The starting design was a nanobody modelled against a thiol:disulfide interchange protein-like protein from Afipia, with its CDR2 resting on the target's loops and its CDR3 along a helix.

Target sequence: MLRLGFARAAVIARGVKIGPISSIEGYGAALRTSSTISRFALVEIGADWCEFCQIITERILPNPEVAELLAQMALIRIDVTSMSESNKKLLTSLAVDGPPTVFVSDTHTGREYPKTRSVGSFDAESLITRLQHFAR

Starting nanobody: EVQLVESGGGLVQAGGSLRLSCAASGFTVSDNIMYWYRQAPGKEREWVAAIFVLGFTTYADSVKGRFTISRDNSKNTVYLQMNSLKPEDTAVYYCNVDLLRADGSIDEYWGQGTQVTVSS

Co-folded model of the target and the binder:
Amino acid sequence: MLRLGFARAAVIARGVKIGPISSIEGYGAALRTSSTISRFALVEIGADWCEFCQIITERILPNPEVAELLAQMALIRIDVTSMSESNKKLLTSLAVDGPPTVFVSDTHTGREYPKTRSVGSFDAESLITRLQHFAR
Amino acid sequence: EVQLVESGGGLVQAGGSLRLSCAASGFTVSDNIMYWYRQAPGKEREWVAAIFVLGFTTYADSVKGRFTISRDNSKNTVYLQMNSLKPEDTAVYYCNVDLLRADGSIDEYWGQGTQVTVSS
């Protein structure tokens, strides 16, 4: 299912894509929406000027094995292309060091699951290893 | 005590350059996202630039290609190099950081600002 505004080349996943989120309040709402679908969300912090973020979107997330795992999860996207007061507060609350950042969040509590965060570049195999614990 | 002290502002002709400094104390600059903002008379404060912990930089569209944010971790200081200045860059420039407290609340810190005036 496609959400309004997604590019045609984006991979279609059965899970829920939510975003871009730009505030603590919006993040909380995204977690609540996600909780009706899955206990788990992959949170992605990215920016249009971030070259590896494009690789994540165009190659890593569409990888068939990654996409299969993500079909059982929500995907919450946070965009830091431009900084607003509200998104800087969100970045601080999540202790973000910069894009790209991904981690798995519990949709009921908002807590980050240990050992799921990557910062900077990674490959599909490392993401699969992290996500396979949250499938089924 | 957290403090941010801006300096380096002044009067400059259009097309000129200035370098602003933000000396920080009470926290480590390299562990936090650091921001520059500006406020022109009669306008709301607007974001200008940010430097992330990992060193990536991002800029408002109005300053891309002319301004460069940087830091010197040994001096716990953030800089804004402003080139090709225009009259519309005239503003008070502020350094800013948000710090996450142990209780989960966010404290917002601002310097007192430094005036930049660009004459035509």
């Amino acid at each position: 299912m496609l959400r309004l505004g997604f590019a045609r080349a984006a991979v279609i996943a059965r899970g829920v894509k939510i975003g871009p989120i730009s505030s603590i309040e919006g993040y909380g709402a995204a977690l609540r929406t996600s909780s009706t679908i899955s206990r788990f969300a992959l949170v992605e912090i990215g920016a249009d000027w971030c070259e590896f973020c494009q690789i994540i979107t165009e190659r890593i997330l569409p990888n068939p094995e990654v996409a299969e795992l993500l079909a059982q999860m929500a995907l919450i996207r946070i965009d830091v292309t431009s900084m607003s007061e509200s998104n800087k507060k969100l970045l601080t609350s999540l202790a973000v060091d910069g894009p790209p950042t991904v981690f798995v969040s519990d949709t009921h509590t908002g807590r980050e699951y240990p050992k799921t965060r990557s910062v900077g570049s990674f490959d599909a195999e490392s993401l699969i290893t992290r996500l396979q614990h949250f499938a089924r | 005590e957290v403090q941010l002290v801006e300096s380096g502002g002044g009067l400059v002709q259009a097309g000129g350059s200035l370098r602003l400094s933000c000396a920080a104390s009470g926290f480590t600059v390299s562990d936090n996202i650091m921001y520059w903002y500006r406020q022109a008379p009669g306008k709301e404060r607007e974001w200008v630039a940010a430097i992330f912990v990992l060193g990536f930089t991002t800029y408002a569209d109005s300053v891309k290609g002319r301004f460069t944010i940087s830091r010197d971790n040994s001096k716990n200081t953030v800089y804004l190099q402003m080139n090709s200045l225009k009259p519309e860059d005239t503003a008070v420039y502020y350094c800013n950081v948000d710090l996450l407290r142990a209780d989960g609340s966010i404290d917002e810190y601002w310097g007192q600002g430094t005036q930049v005036t660009v004459s035509s």

All structures and changes in binding described here were computed, and none was checked by experiment. Residues are numbered sequentially along each chain, not by an antibody scheme.

In CDR2, Phe52 lay among the loop residues, while the backbones of Val53 and Leu54 hydrogen bonded to that of target Asp97. In CDR3, Asn96, Asp98 and Glu108 faced the target's Lys88 and Lys89, although Glu108 also sat near the like charge of target Glu85. Ile33 and Tyr35 of CDR1 and the framework residues Tyr37 and Trp47 added further contacts. Each step began from the best design so far, called the parent sequence.

The first step changed Ile33 to Tyr and Phe52 to Ile. Ile33 had touched target Leu91, and Phe52 had nestled against target Trp49, Val80, Asp97, Gly98 and Pro99. The variant scored far below the parent sequence and could not be placed reliably on the target. Losing the broad ring or crowding position 33 could have been responsible, but the edits were not separated.

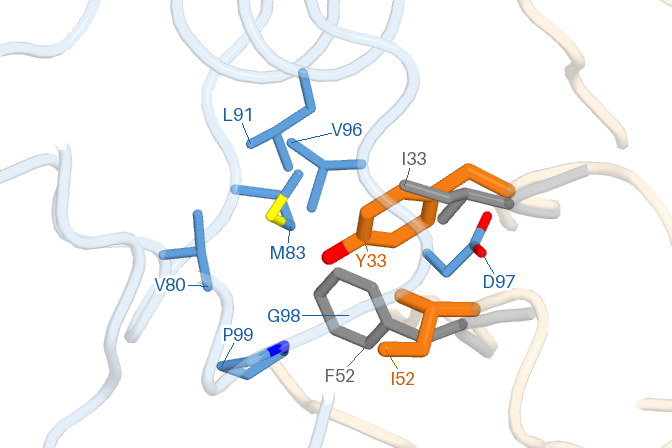
Ile33 to Tyr and Phe52 to Ile, overlaid on the parent's pose, with old side chains in gray, new ones in orange and target residues, including Met83, Leu91 and Pro99, in blue. These views use one predicted model apiece and draw its polar contacts as dashes; the text follows the consensus of the predictions, so the two can differ.

Next came Leu100 to Ile with Ile106 to Pro, both in CDR3. Leu100 had only grazed target Thr92 and Ser93, whereas Ile106 had rested against both and against Lys89. This pair scored far below the parent. Ile100 leaned on target Thr92, but Pro106 hardly reached it, and hydrogen bonds to target Glu85 and Asp97 disappeared elsewhere. Proline may have reshaped the loop as well as giving up helix contact.

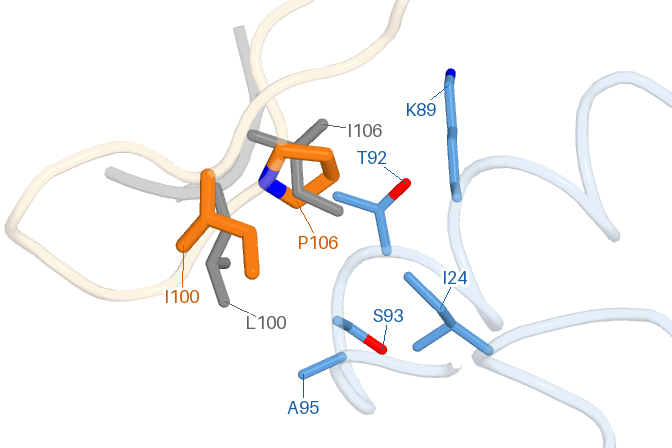
Leu100 to Ile and Ile106 to Pro beside target Lys89, Thr92 and Ser93.

The same helix-facing residues were then edited differently, Leu100 to Ser and Ile106 to Val. The result scored below the parent sequence. Ser100 hydrogen bonded to the backbone of target Thr92, but the shorter Val106 missed target Lys89, which also lost its salt bridge to binder Asp98. The new bond apparently did not repay such losses.

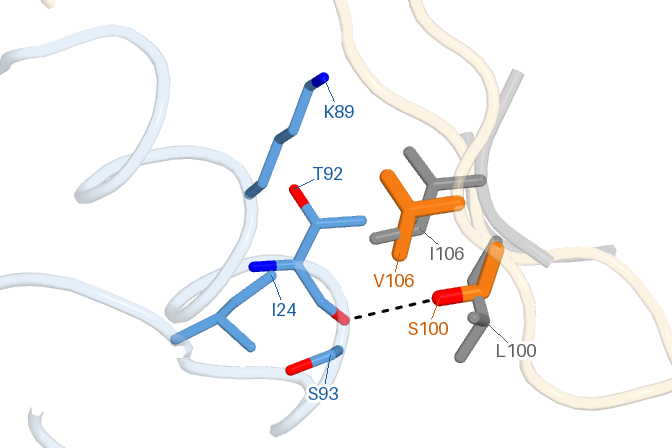
Leu100 to Ser and Ile106 to Val near target Lys89, Thr92 and Ser93.

A single edit followed, Leu100 to Phe, where the leucine had brushed target Thr92 and Ser93. It scored far below the parent, and no dependable model of the complex emerged. A rigid ring may suit this edge poorly, though there were no contacts to show why.

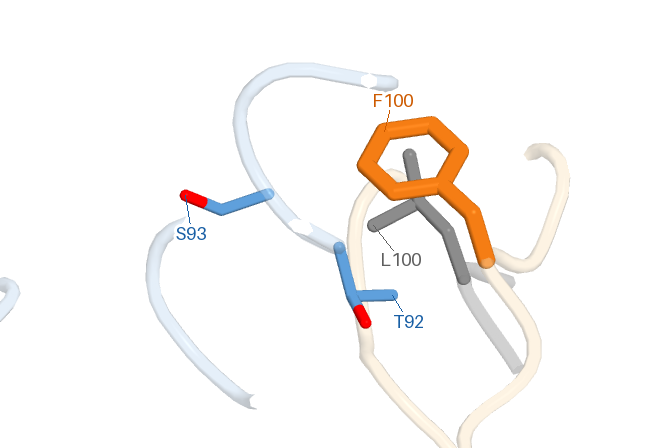
Leu100 to Phe with target Thr92 and Ser93.

In CDR2, Val53 to Thr altered a residue that lay against target Asp97 and bonded to it backbone to backbone. The variant scored about level with the parent, which was retained. Threonine, similar in shape to valine, kept those contacts and added hydrogen bonds to the aspartate's side chain and backbone. Their value may have been offset by the cost of drawing polar groups out of water.

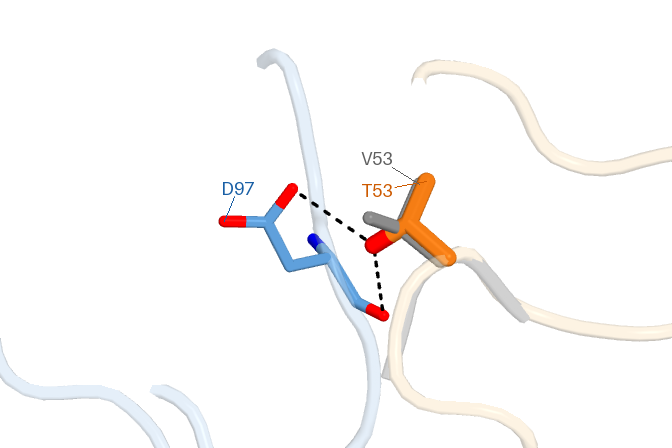
Val53 to Thr next to target Asp97.

The next step, Asp98 to Leu, replaced a CDR3 residue that formed salt bridges with target Lys88 and Lys89 and touched Thr92. It scored above the parent and was carried forward. Leu98 lay against all three residues, while binder Glu108 switched its salt bridge from target Lys89 to Lys88. Lysine has a long hydrocarbon stem, and covering those stems was plausibly worth more than pairing with their exposed charges.

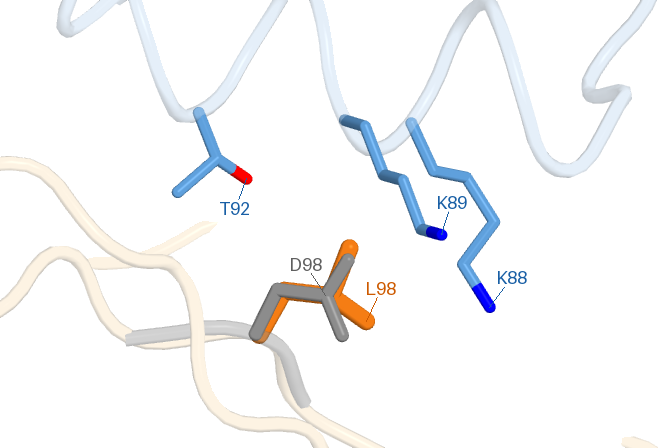
Asp98 to Leu among target Lys88, Lys89 and Thr92.

On this new parent, Tyr35 to Gln was combined with Glu108 to Asp. Tyr35 had pressed against target Met83 and Lys88, and Glu108 had paired with that same lysine near target Glu85. The combination scored far below the parent sequence, and its placement was uncertain. Both edits shrank partners of target Lys88, which may have left it poorly held, but neither can be blamed individually.

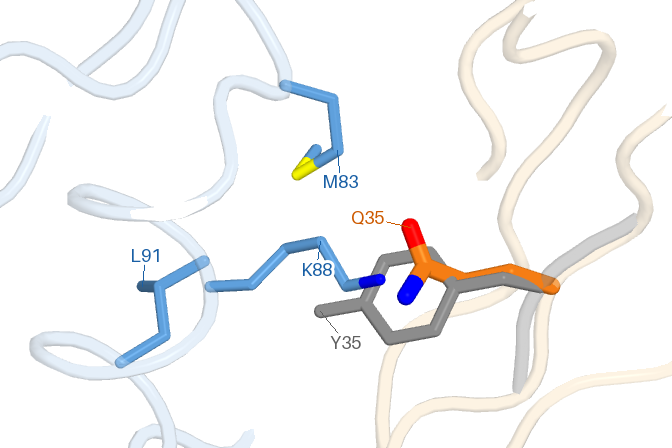
Tyr35 to Gln, superimposed on the parent's pose, with target Met83, Lys88 and Leu91.

Val53 to Phe returned to the residue paired with the backbone of target Asp97. This edit scored below the parent. The ring still touched the aspartate, but binder positions 53 and 54 both lost their backbone hydrogen bonds to it, and Thr58 lost its bond to target Trp49. The extra bulk probably pushed CDR2 out of alignment.

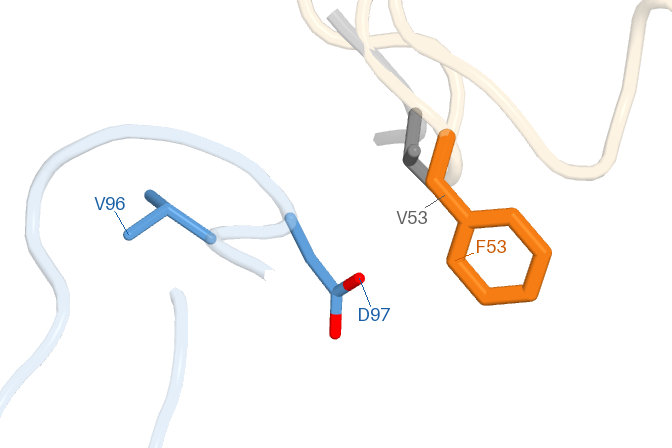
Val53 to Phe beside target Val96 and Asp97.

Another step joined Leu54 to Tyr with Glu108 to Gln. Leu54 had touched target Val119 as well as Asp97, and Glu108 had held the salt bridge to target Lys88. Together the edits scored far below the parent, leaving no trustworthy arrangement to inspect. A larger residue in CDR2, the loss of a charge pair, or both might account for this.

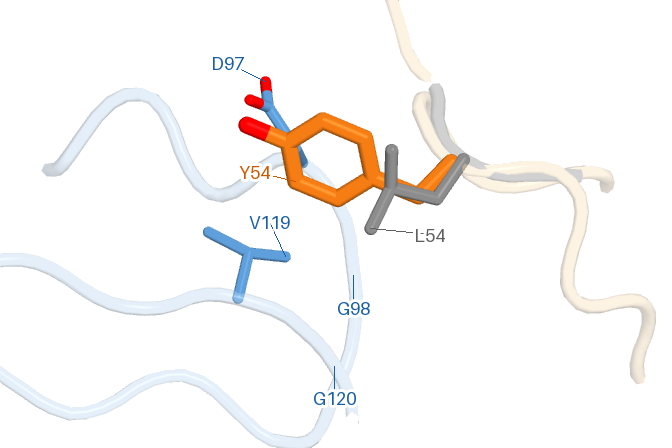
Leu54 to Tyr, laid over the parent's pose, with target Asp97, Gly98, Val119 and Gly120.

Leu100 to Tyr revisited the light contact with target Thr92 and Ser93. The design scored far below the parent sequence. Tyr100 settled on target Thr92 and CDR2 gained contacts, while binder Ile106 slipped off target Lys89. These shifts hardly explain so large a drop, but the result agreed with that for phenylalanine.

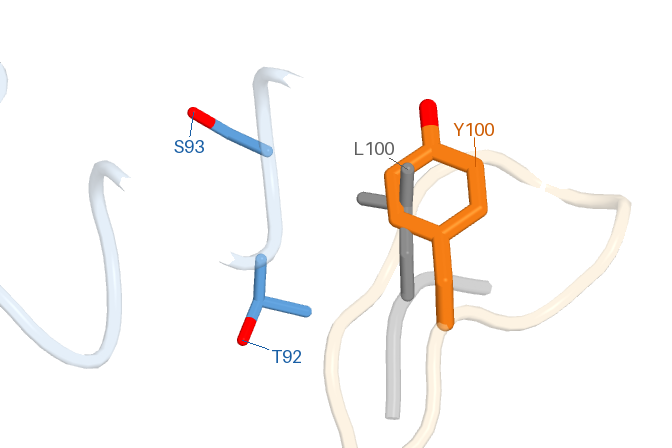
Leu100 to Tyr near target Thr92 and Ser93.

Thr58 to Trp changed a CDR2 residue that both touched and hydrogen bonded to target Trp49. It scored far below the parent. The two tryptophans made contact without the hydrogen bond, and binder Phe52 drew away from target Leu91. A large ring here may have wedged the surfaces apart.

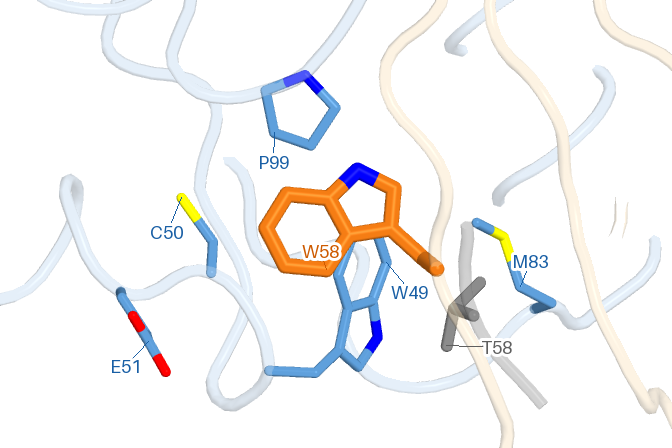
Thr58 to Trp with target Trp49, Met83 and Pro99.

Then came Leu100 to Lys, again at the residue skimming target Thr92 and Ser93. Scoring above the parent, this variant became the new parent sequence. Lys100 hydrogen bonded to the backbone of target Ser93, although binder Tyr35 lost touch with target Met83. A flexible, charged side chain probably suited this rim because it could reach a polar partner while staying largely in water.

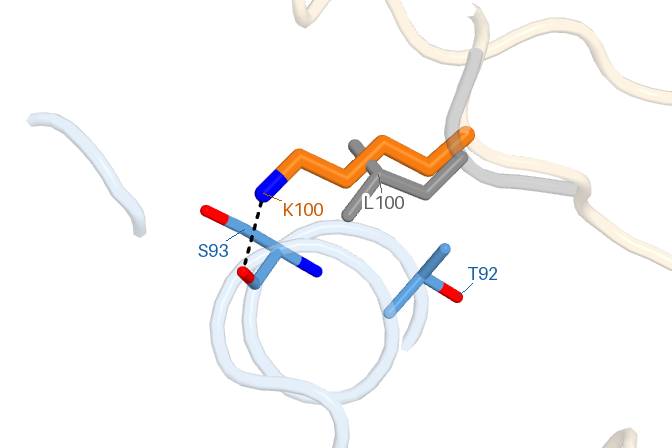
Leu100 to Lys alongside target Thr92 and Ser93.

With Leu98 and Lys100 in place, Val53 to Thr was paired with Thr58 to Gly. Val53 still met target Asp97, while Thr58 now rested on target Trp49 without a hydrogen bond. The pair scored above the parent, and both edits were kept. Thr53 hydrogen bonded to the aspartate in place of the backbone pairing, and Gly58 scarcely reached target Trp49, which now met binder Trp47. Binder Tyr35 and Tyr37 engaged target Met83, while Lys100 lost its hydrogen bond. Since Thr53 alone had been neutral in an earlier parent, the room made by glycine may have mattered, but that edit was never tested alone.

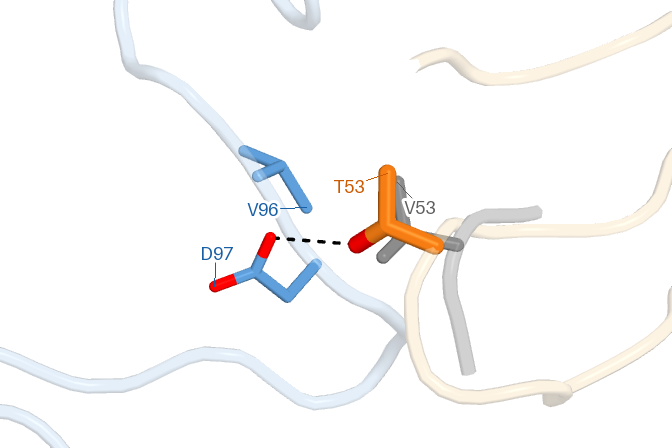
Val53 to Thr with target Val96 and Asp97.

Leu98 to Met exchanged the side chain covering target Lys88 and Lys89. It scored roughly even with the parent sequence, so leucine stayed. Methionine covered both lysines and also reached target Glu85, suggesting that either nonpolar chain could do the job.

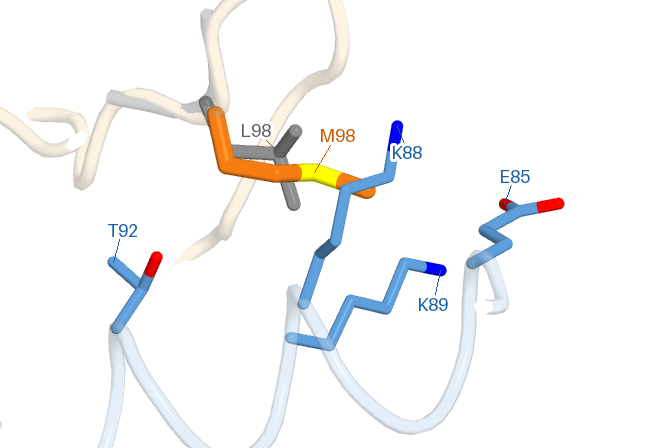
Leu98 to Met amid target Glu85, Lys88, Lys89 and Thr92.

Leu54 to Asn was tried together with Leu98 to Asp. The first leucine had touched target Asp97 and Val119, and the second the two helix lysines. This variant scored below the parent. Asn54 kept the backbone hydrogen bond but lost target Val119, and binder Phe52 lost target Leu91 and Val96. Asp98 sat near the like charge of target Glu85 without recovering its salt bridges. Reduced nonpolar contact and charge repulsion may both have contributed.

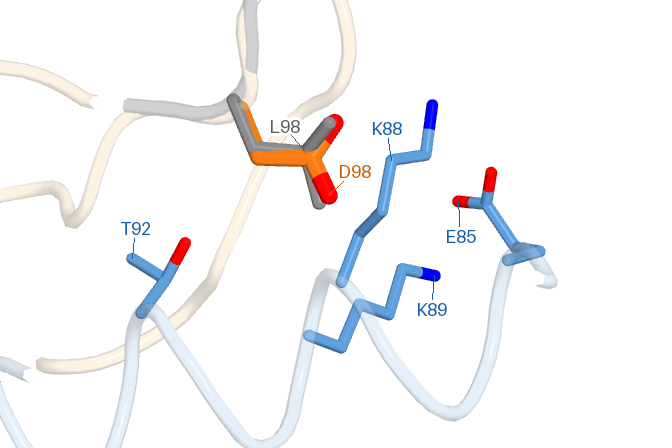
Leu98 to Asp facing target Glu85, Lys88, Lys89 and Thr92.

The best design overall carried Val53 to Thr, Thr58 to Gly, Asp98 to Leu and Leu100 to Lys. It scored far above the starting nanobody, and its interface was predicted with confidence.

Final nanobody: EVQLVESGGGLVQAGGSLRLSCAASGFTVSDNIMYWYRQAPGKEREWVAAIFTLGFTGYADSVKGRFTISRDNSKNTVYLQMNSLKPEDTAVYYCNVLLKRADGSIDEYWGQGTQVTVSS

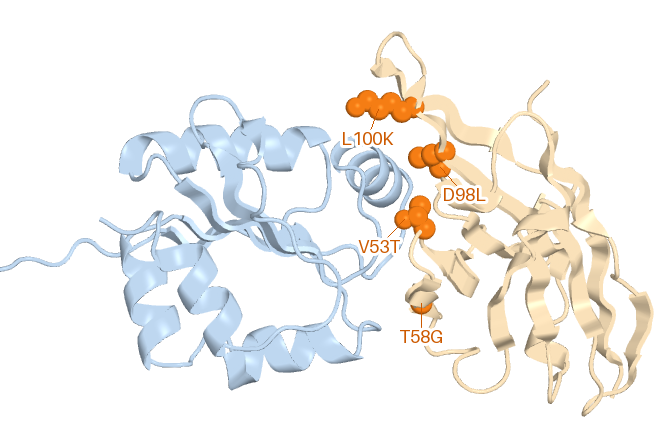
The final complex, with the target in pale blue, the binder in pale orange and side chains that differ from the start as orange spheres.

Against this target's loops, the predictions favored a binder with aromatic Phe52 spread across target Trp49, Met83, Leu91 and Val96 through Pro99. They favored a compact valine or threonine at 53, with Leu54 bonding to the backbone of target Asp97 and joining Phe56 on target Val119. Position 58 did best small, as glycine in the company of Thr53. Along the helix, they favored leucine or methionine at 98 over the target's lysines, Ile106 across target Lys89, Thr92 and Ser93, and flexible lysine at 100. The best design also kept Ile33 on target Leu91 and surrounded target Lys88 with Tyr35, Tyr37, Asn96 and Glu108.

The predictions argued most clearly against aromatic rings at binder positions 53, 58 and 100. Less certainly, since the evidence came from paired edits, they argued against enlarging Ile33, shrinking Tyr35, Phe52 or Ile106, and replacing Leu54 or Glu108.